Q: The target is a dinitrogenase iron-molybdenum cofactor biosynthesis protein from Bacillota: MGYKVAVASSDGKVVNTHFGRALNFLIFEINEDGWEFLESRENRPACSYGEHSEGGLLYSAELLADCKIVLASMIGSGAIQVLEQKGIKAFAAAGYIDELLDRLVNPKIKI

The starting design is a 90-residue minibinder: MSDERLRRLAAEARRVARRVARADGGGEDRGVLVRLEKIARFVEAREELSERERRFLAREFKRLLREARDPRVRRAVSLLAYYAVVANAR

Structure prediction before any mutation:
Amino acid sequence: MGYKVAVASSDGKVVNTHFGRALNFLIFEINEDGWEFLESRENRPACSYGEHSEGGLLYSAELLADCKIVLASMIGSGAIQVLEQKGIKAFAAAGYIDELLDRLVNPKIKI
Amino acid sequence: MSDERLRRLAAEARRVARRVARADGGGEDRGVLVRLEKIARFVEAREELSERERRFLAREFKRLLREARDPRVRRAVSLLAYYAVVANAR
Repeated sequence: MGYKVAVASSDGKVVNTHFGRALNFLIFEINEDGWEFLESRENRPACSYGEHSEGGLLYSAELLADCKIVLASMIGSGAIQVLEQKGIKAFAAAGYIDELLDRLVNPKIKI
Repeated sequence: MSDERLRRLAAEARRVARRVARADGGGEDRGVLVRLEKIARFVEAREELSERERRFLAREFKRLLREARDPRVRRAVSLLAYYAVVANAR
């Protein structure tokens, strides 16, 4: 029994993408045996049409409603609040995705 | 440079498939095990994967992840899929 983590990344290697500009999210499952890649989910980014859109933030939050954690290189306070209302913890993070996921598997490493 | 991790994961996936098949004949995973071994050999045979090959593998891995029941098989597929399809080689 584990939980899902969404990651904003343009290259699949590092967390490098602003939450509001992510074209997709990579979905992983974390459990006590390790992490597993599940899928890539296509997104309608909140900033994709040159307009700020609260509807776009709600779309992304609903897309990730089954996730417990979101990792992005940057994430605005408005997006954090929307995600928190759905029980999703958002973290600004940098670094290799597999290394960050390894840290989530180890309960001694802060999330 | 080639990704030694990818080749190692493919070899491990083949070993996992064979071990599971021998333990109980594969059971309900029999078709999945055959496909996993075929896909792993495909990956092992290549130094680099083309964009077309990555798209093909993406569809195959999605199916395997959906169908596999044995946790060892699911983990092998997951790691191979991530490093073969999602993470770009450098």

How does it sit?

A: The structures are models, so every effect on binding is a prediction rather than a measurement. Binder helix 4 makes most of the contact. Its Ser78 and Tyr82 hydrogen-bond to the backbone of target Phe37 and Gly12, respectively, while its Leu79, Tyr82 and Val86 cover a hydrophobic patch of target Leu26, Phe28, Trp35 and Phe37.

Q: The first variant changes binder arginine 5 to lysine, alanine 87 to tyrosine and arginine 90 to methionine. Arg5 salt-bridges target Asp98, Ala87 grazes the target's Asp11–Lys13 loop, and Arg90 lies against its like-charged Lys13. Is predicted binding tighter or looser?

A: Tighter, making this the incumbent, the design later substitutions build on. Tyr87 rests on target Lys13 and Met90 on target Ser10, Asp11 and Leu26, while Lys5 only brushes Asp98. Added packing may help, but no substitution earns individual credit.

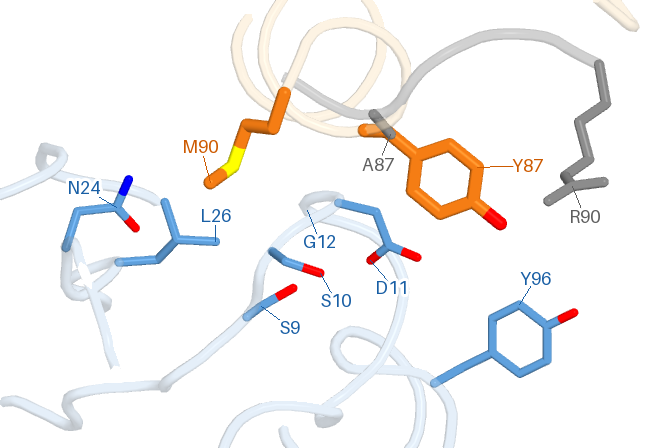
Arginine 90 to methionine and alanine 87 to tyrosine, old side chains gray and new orange, with target Ser10, Asp11 and Leu26 in blue. Here and below, any dashes link polar atoms that lie close in one sampled model; the discussion ignores those that don't recur across predictions.

Q: Binder Tyr82 bonds to target Gly12 and touches Phe28, Trp35 and Phe37. Does tyrosine 82 to phenylalanine enhance predicted affinity?

A: No, it is greatly diminished, with no reliable placement on the target. Only the hydroxyl is removed, suggesting that its backbone hydrogen bond is an anchor the ring alone cannot replace.

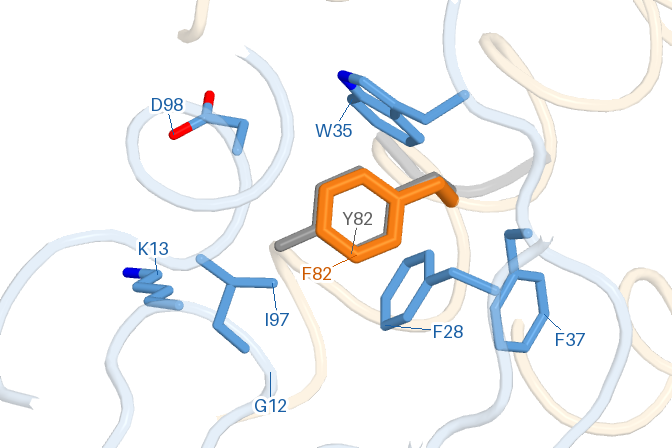
Tyrosine 82 to phenylalanine, beside target Gly12, Phe28, Trp35 and Phe37.

Q: Next come arginine 74 to lysine, tyrosine 83 to serine and tyrosine 87 to serine. The originals respectively salt-bridge target Glu36, hydrogen-bond to Asp98 and lean on Lys13. Does the variant retain, exceed or fall short of the incumbent's modelled binding?

A: It falls far short, and its position is uncertain. Shorter side chains may fail to reach these partners.

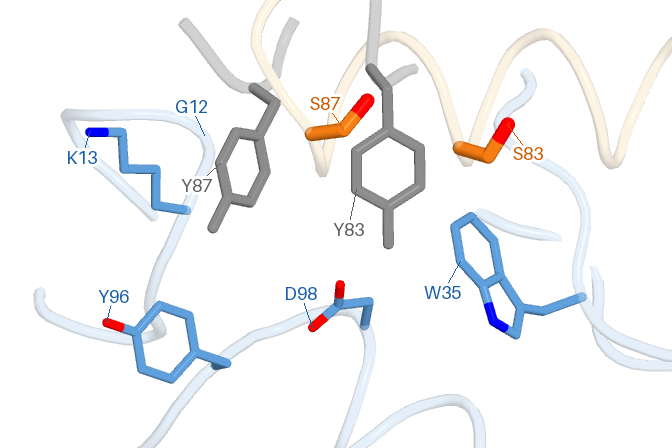
Tyrosines 83 and 87 to serine, near target Lys13 and Asp98.

Q: Consider arginine 75 to isoleucine, leucine 79 to glutamate and tyrosine 87 to asparagine. Arg75 bonds to target Trp35's backbone, Leu79 touches that tryptophan, and Tyr87 meets target Lys13. Tighter or looser?

A: Much looser, by prediction, with no convincing complex. Losing a hydrogen bond and placing charge beside an aromatic ring could both contribute.

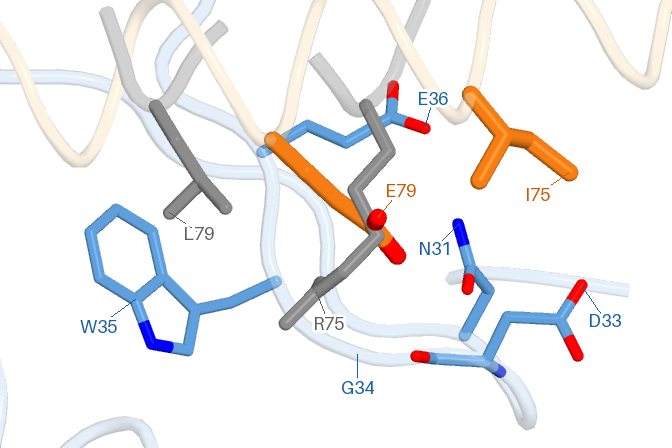
Arginine 75 to isoleucine and leucine 79 to glutamate, near target Trp35.

Q: Is affinity enhanced by lysine 5 to asparagine, arginine 74 to isoleucine and leucine 79 to isoleucine? The originals respectively graze target Asp98, pair with Glu36 and contact Trp35.

A: No, computed affinity drops sharply, and no clear binding mode emerges. Isoleucine cannot keep Arg74's salt bridge, which is one plausible cause.

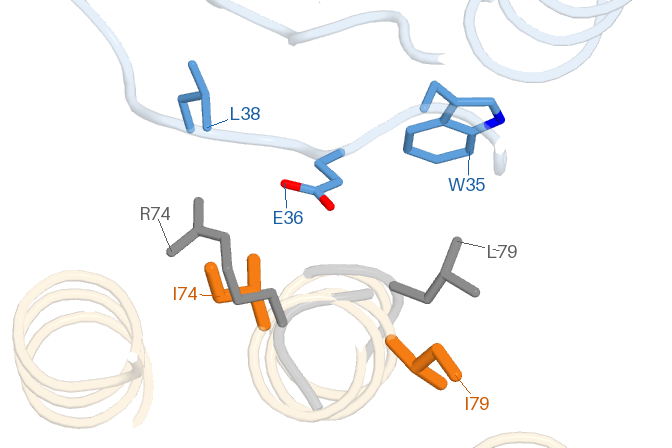
Arginine 74 and leucine 79 to isoleucine, near target Trp35 and Glu36.

Q: Binder Tyr83 hydrogen-bonds to target Asp98. Does tyrosine 83 to arginine retain, exceed or fall short of the incumbent's predicted binding?

A: It far exceeds it and is carried forward. The binder shifts: its Met1 now touches target Trp35 and makes backbone hydrogen bonds to Lys13 and Asp98. Binder Leu79 leaves target Trp35, and binder Val86 leaves target Leu26 and Phe37. Arg83 has no lasting partner, so its own contacts do not explain the gain.

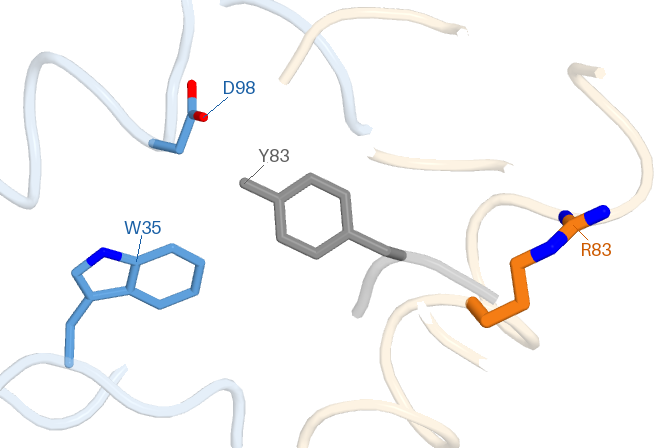
Tyrosine 83 to arginine, with target Trp35 and Asp98.

Q: Take lysine 62 to leucine, alanine 81 to valine and valine 85 to leucine. Lys62 salt-bridges target Glu39, and the others sit against target Phe37. Tighter or looser?

A: Far looser in the predictions, without a dependable fit. The salt bridge cannot form, and larger side chains may crowd Phe37.

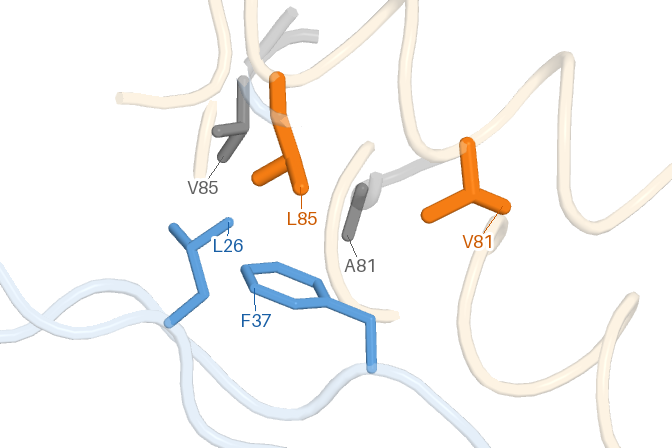
Alanine 81 to valine and valine 85 to leucine, near target Leu26 and Phe37.

Q: What about aspartate 3 to glutamate, arginine 83 to tyrosine and methionine 90 to arginine? Asp3 salt-bridges target Lys13, Met90 skims it, and Arg83 has no stable contact. Is predicted affinity enhanced?

A: Yes, and this becomes the incumbent. Glu3 only grazes Lys13, and neither Tyr83 nor Arg90 holds the target steadily. Binder Val85 gains target Leu26, and binder Val86 gains Lys13. Meanwhile binder Met1 and Leu6 lose their hold on Lys13, and binder Lys5 loses a salt bridge to target Asp98. The benefit may come from reseating helix 4.

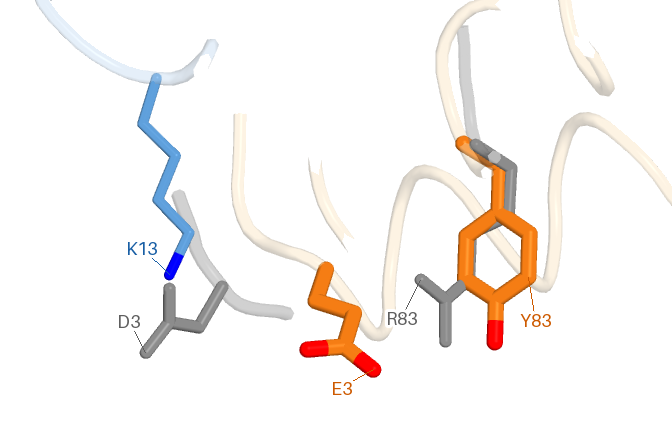
Aspartate 3 to glutamate and arginine 83 to tyrosine, with target Lys13.

Q: Now lysine 62 to methionine, proline 71 to tryptophan and arginine 75 to lysine. Lys62 pairs with target Glu39, while the others brush target Glu36. Does modelled binding match, exceed or fall short of the incumbent's?

A: It falls far short, leaving the placement unresolved. Methionine lacks the charge that suits Glu39, though the bulky tryptophan could also matter.

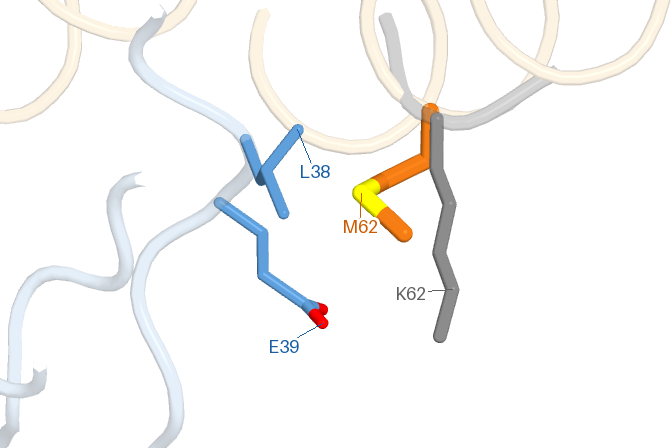
Lysine 62 to methionine, beside target Leu38 and Glu39.

Q: Another variant has leucine 65 to serine, alanine 81 to glutamate and tyrosine 82 to phenylalanine. The originals respectively touch target Leu38, touch Phe37 and bond to Gly12. Tighter or looser?

A: Much looser is the prediction, with no settled orientation. Losing Tyr82's hydroxyl may suffice, as it does earlier, and glutamate is probably unwelcome against Phe37.

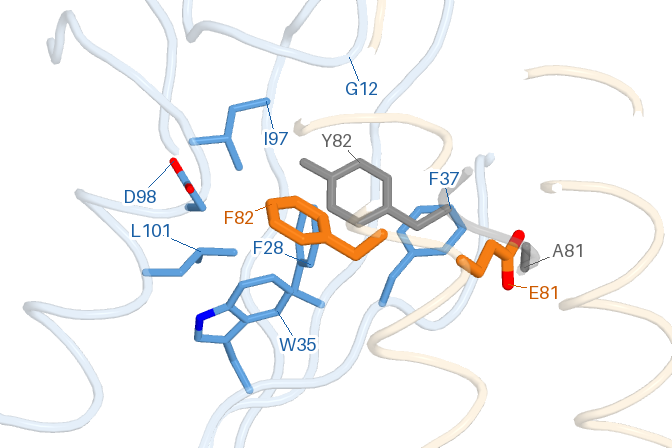
Alanine 81 to glutamate and tyrosine 82 to phenylalanine, near target Gly12 and Phe37.

Q: Do leucine 65 to tyrosine, arginine 74 to tyrosine and tyrosine 82 to isoleucine enhance affinity? Leu65 meets target Leu38, Arg74 salt-bridges target Glu29 and Glu36, and Tyr82 engages target Gly12 and the aromatic patch.

A: No, expected affinity is greatly diminished, and the arrangement is doubtful. Removing Arg74's charge along with Tyr82's ring and hydroxyl probably costs both polar contacts and packing.

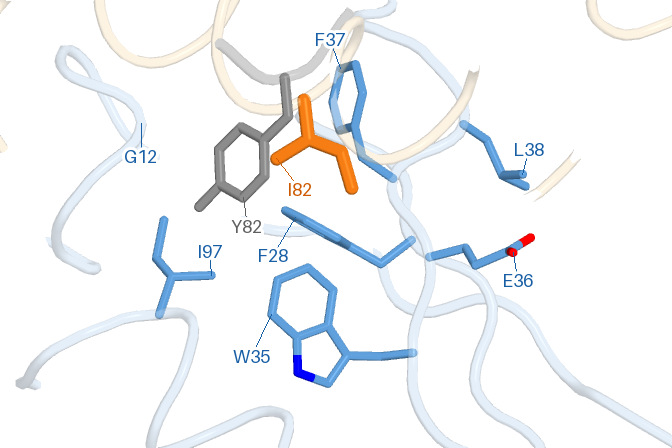
Tyrosine 82 to isoleucine, among target Gly12, Phe28, Trp35 and Phe37.

Q: Next are leucine 65 to serine, tyrosine 82 to phenylalanine and valine 85 to threonine. Leu65 contacts target Leu38, Tyr82 bonds to target Gly12, and Val85 covers target Leu26 and Phe37. Does the variant retain the incumbent's predicted binding, exceed it or fall short?

A: It falls far short, with no trustworthy fit. Polar side chains likely suit these greasy contacts poorly, but the missing tyrosine hydroxyl masks their separate effects.

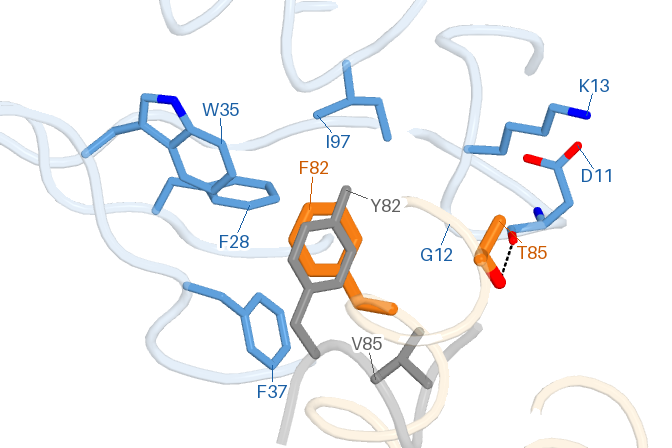
Tyrosine 82 to phenylalanine and valine 85 to threonine, near target Gly12 and Phe37.

Q: And tyrosine 82 to methionine, valine 85 to alanine and valine 86 to serine? Tyr82 and Val85 cover the hydrophobic patch, and Val86 lies on target Gly12 and Lys13. Tighter or looser?

A: Far looser as modelled, with no clear seat. Methionine cannot donate tyrosine's hydrogen bond, and the smaller neighbours probably bury less surface.

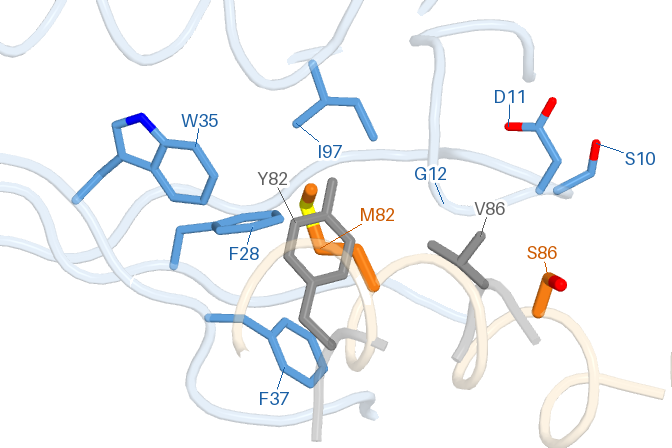
Tyrosine 82 to methionine and valine 86 to serine, near target Gly12, Phe28 and Phe37.

Q: Consider valine 16 to arginine, valine 86 to phenylalanine and alanine 89 to leucine. Val16 has no regular target contact, Val86 touches target Gly12 and Lys13, and Ala89 touches target Asp11. Is computed affinity enhanced?

A: No, it is much diminished, and the complex is poorly defined. Larger side chains may not fit against this loop, and Arg16 could disturb the binder itself.

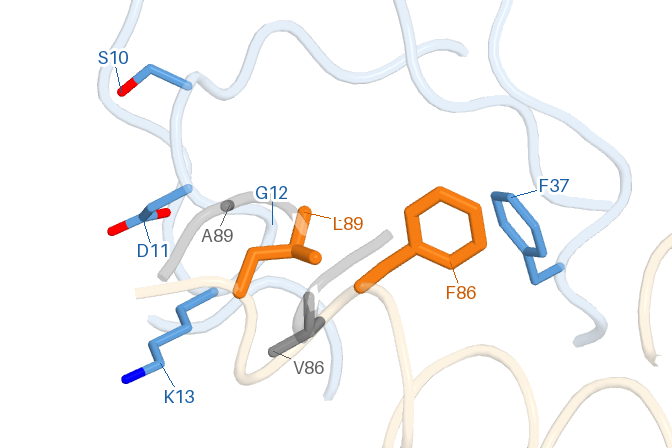
Valine 86 to phenylalanine and alanine 89 to leucine, beside target Asp11, Gly12 and Lys13.

Q: Take glutamate 3 to glutamine, leucine 65 to aspartate and alanine 89 to serine. The originals respectively skim target Lys13 and rest on Leu38 and Asp11. Does binding hold, exceed the incumbent's or fall short?

A: It is predicted to fall far short, without a credible placement. A carboxylate facing Leu38 is a plausible cause, though it is not tested alone.

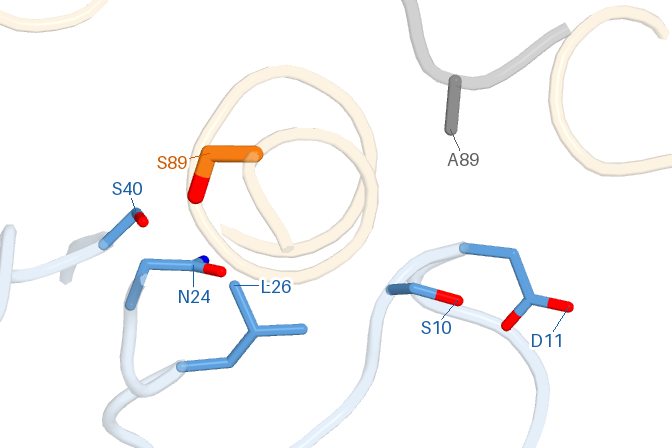
Alanine 89 to serine, near target Ser10 and Asp11.

Q: What of glutamate 3 to aspartate, tyrosine 82 to glutamate and alanine 89 to phenylalanine? Glu3 grazes target Lys13, Tyr82 occupies the aromatic patch, and Ala89 meets target Asp11. Tighter or looser?

A: Predicted binding is much looser, its geometry uncertain. Glutamate would put charge among hydrophobic rings, and phenylalanine may crowd the loop.

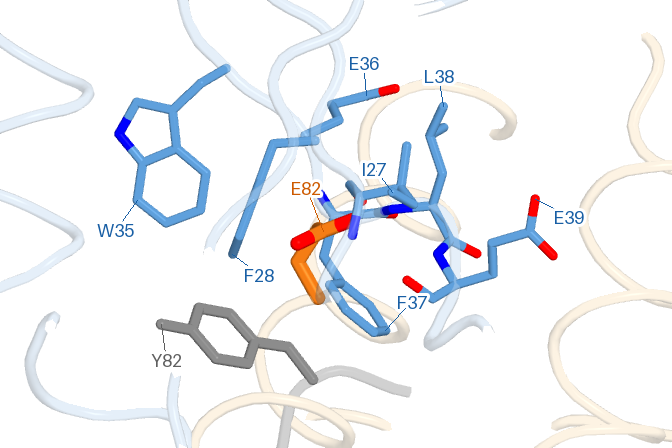
Tyrosine 82 to glutamate, with target Phe28, Trp35 and Phe37.

Q: Binder Met1 lies against target Trp35 and Asp98, its backbone bonding to the latter. Does methionine 1 to glutamate enhance predicted affinity?

A: No, it is greatly diminished, with no reliable bound arrangement. Glutamate likely gives up nonpolar contact with Trp35 while repelling Asp98.

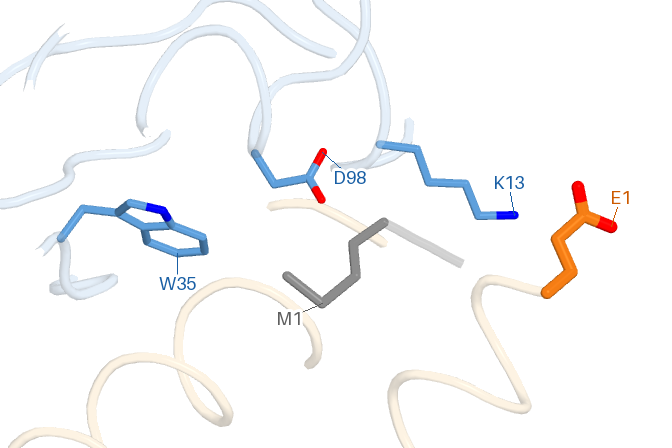
Methionine 1 to glutamate, near target Lys13, Trp35 and Asp98.

Q: Which design comes out best?

A: The last incumbent, predicted to bind far better than the start: MSEEKLRRLAAEARRVARRVARADGGGEDRGVLVRLEKIARFVEAREELSERERRFLAREFKRLLREARDPRVRRAVSLLAYYAVVYNAR

Its net substitutions are aspartate 3 to glutamate, arginine 5 to lysine and alanine 87 to tyrosine, since positions 83 and 90 revert. None is a main contact in the final, confidently modelled interface, so their effect appears indirect.

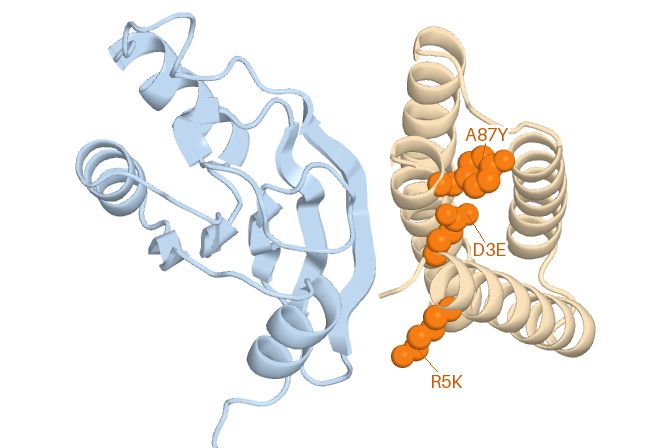
The final complex, with the target pale blue, the binder pale orange and side chains that differ from the start as orange spheres.

Q: What does this target want from a binder?

A: The predictions favor tyrosine at binder position 82, its ring against target Phe28, Trp35 and Phe37 and its hydroxyl bonded to the Gly12 backbone. They also favor methionine over glutamate at position 1, beside target Trp35 and Asp98. Single substitutions support both.

The rest is less certain, resting on contacts and combined substitutions. Compact nonpolar residues seem to suit the close-fitting face of helix 4: Ala81 and Val85 on target Phe37, and Val86 and Ala89 on the target's Asp11–Lys13 loop. Binder Leu65 covers target Leu38, and binder Ser78, never varied, bonds to target Phe37's backbone. Positive side chains complement the acidic residues nearby, Lys62 pairing with target Glu39 and Arg74 with target Glu29 and Glu36. The predictions disfavor removing Tyr82's hydroxyl, neutralizing those charges, enlarging the compact residues or putting polar groups on the hydrophobic contacts.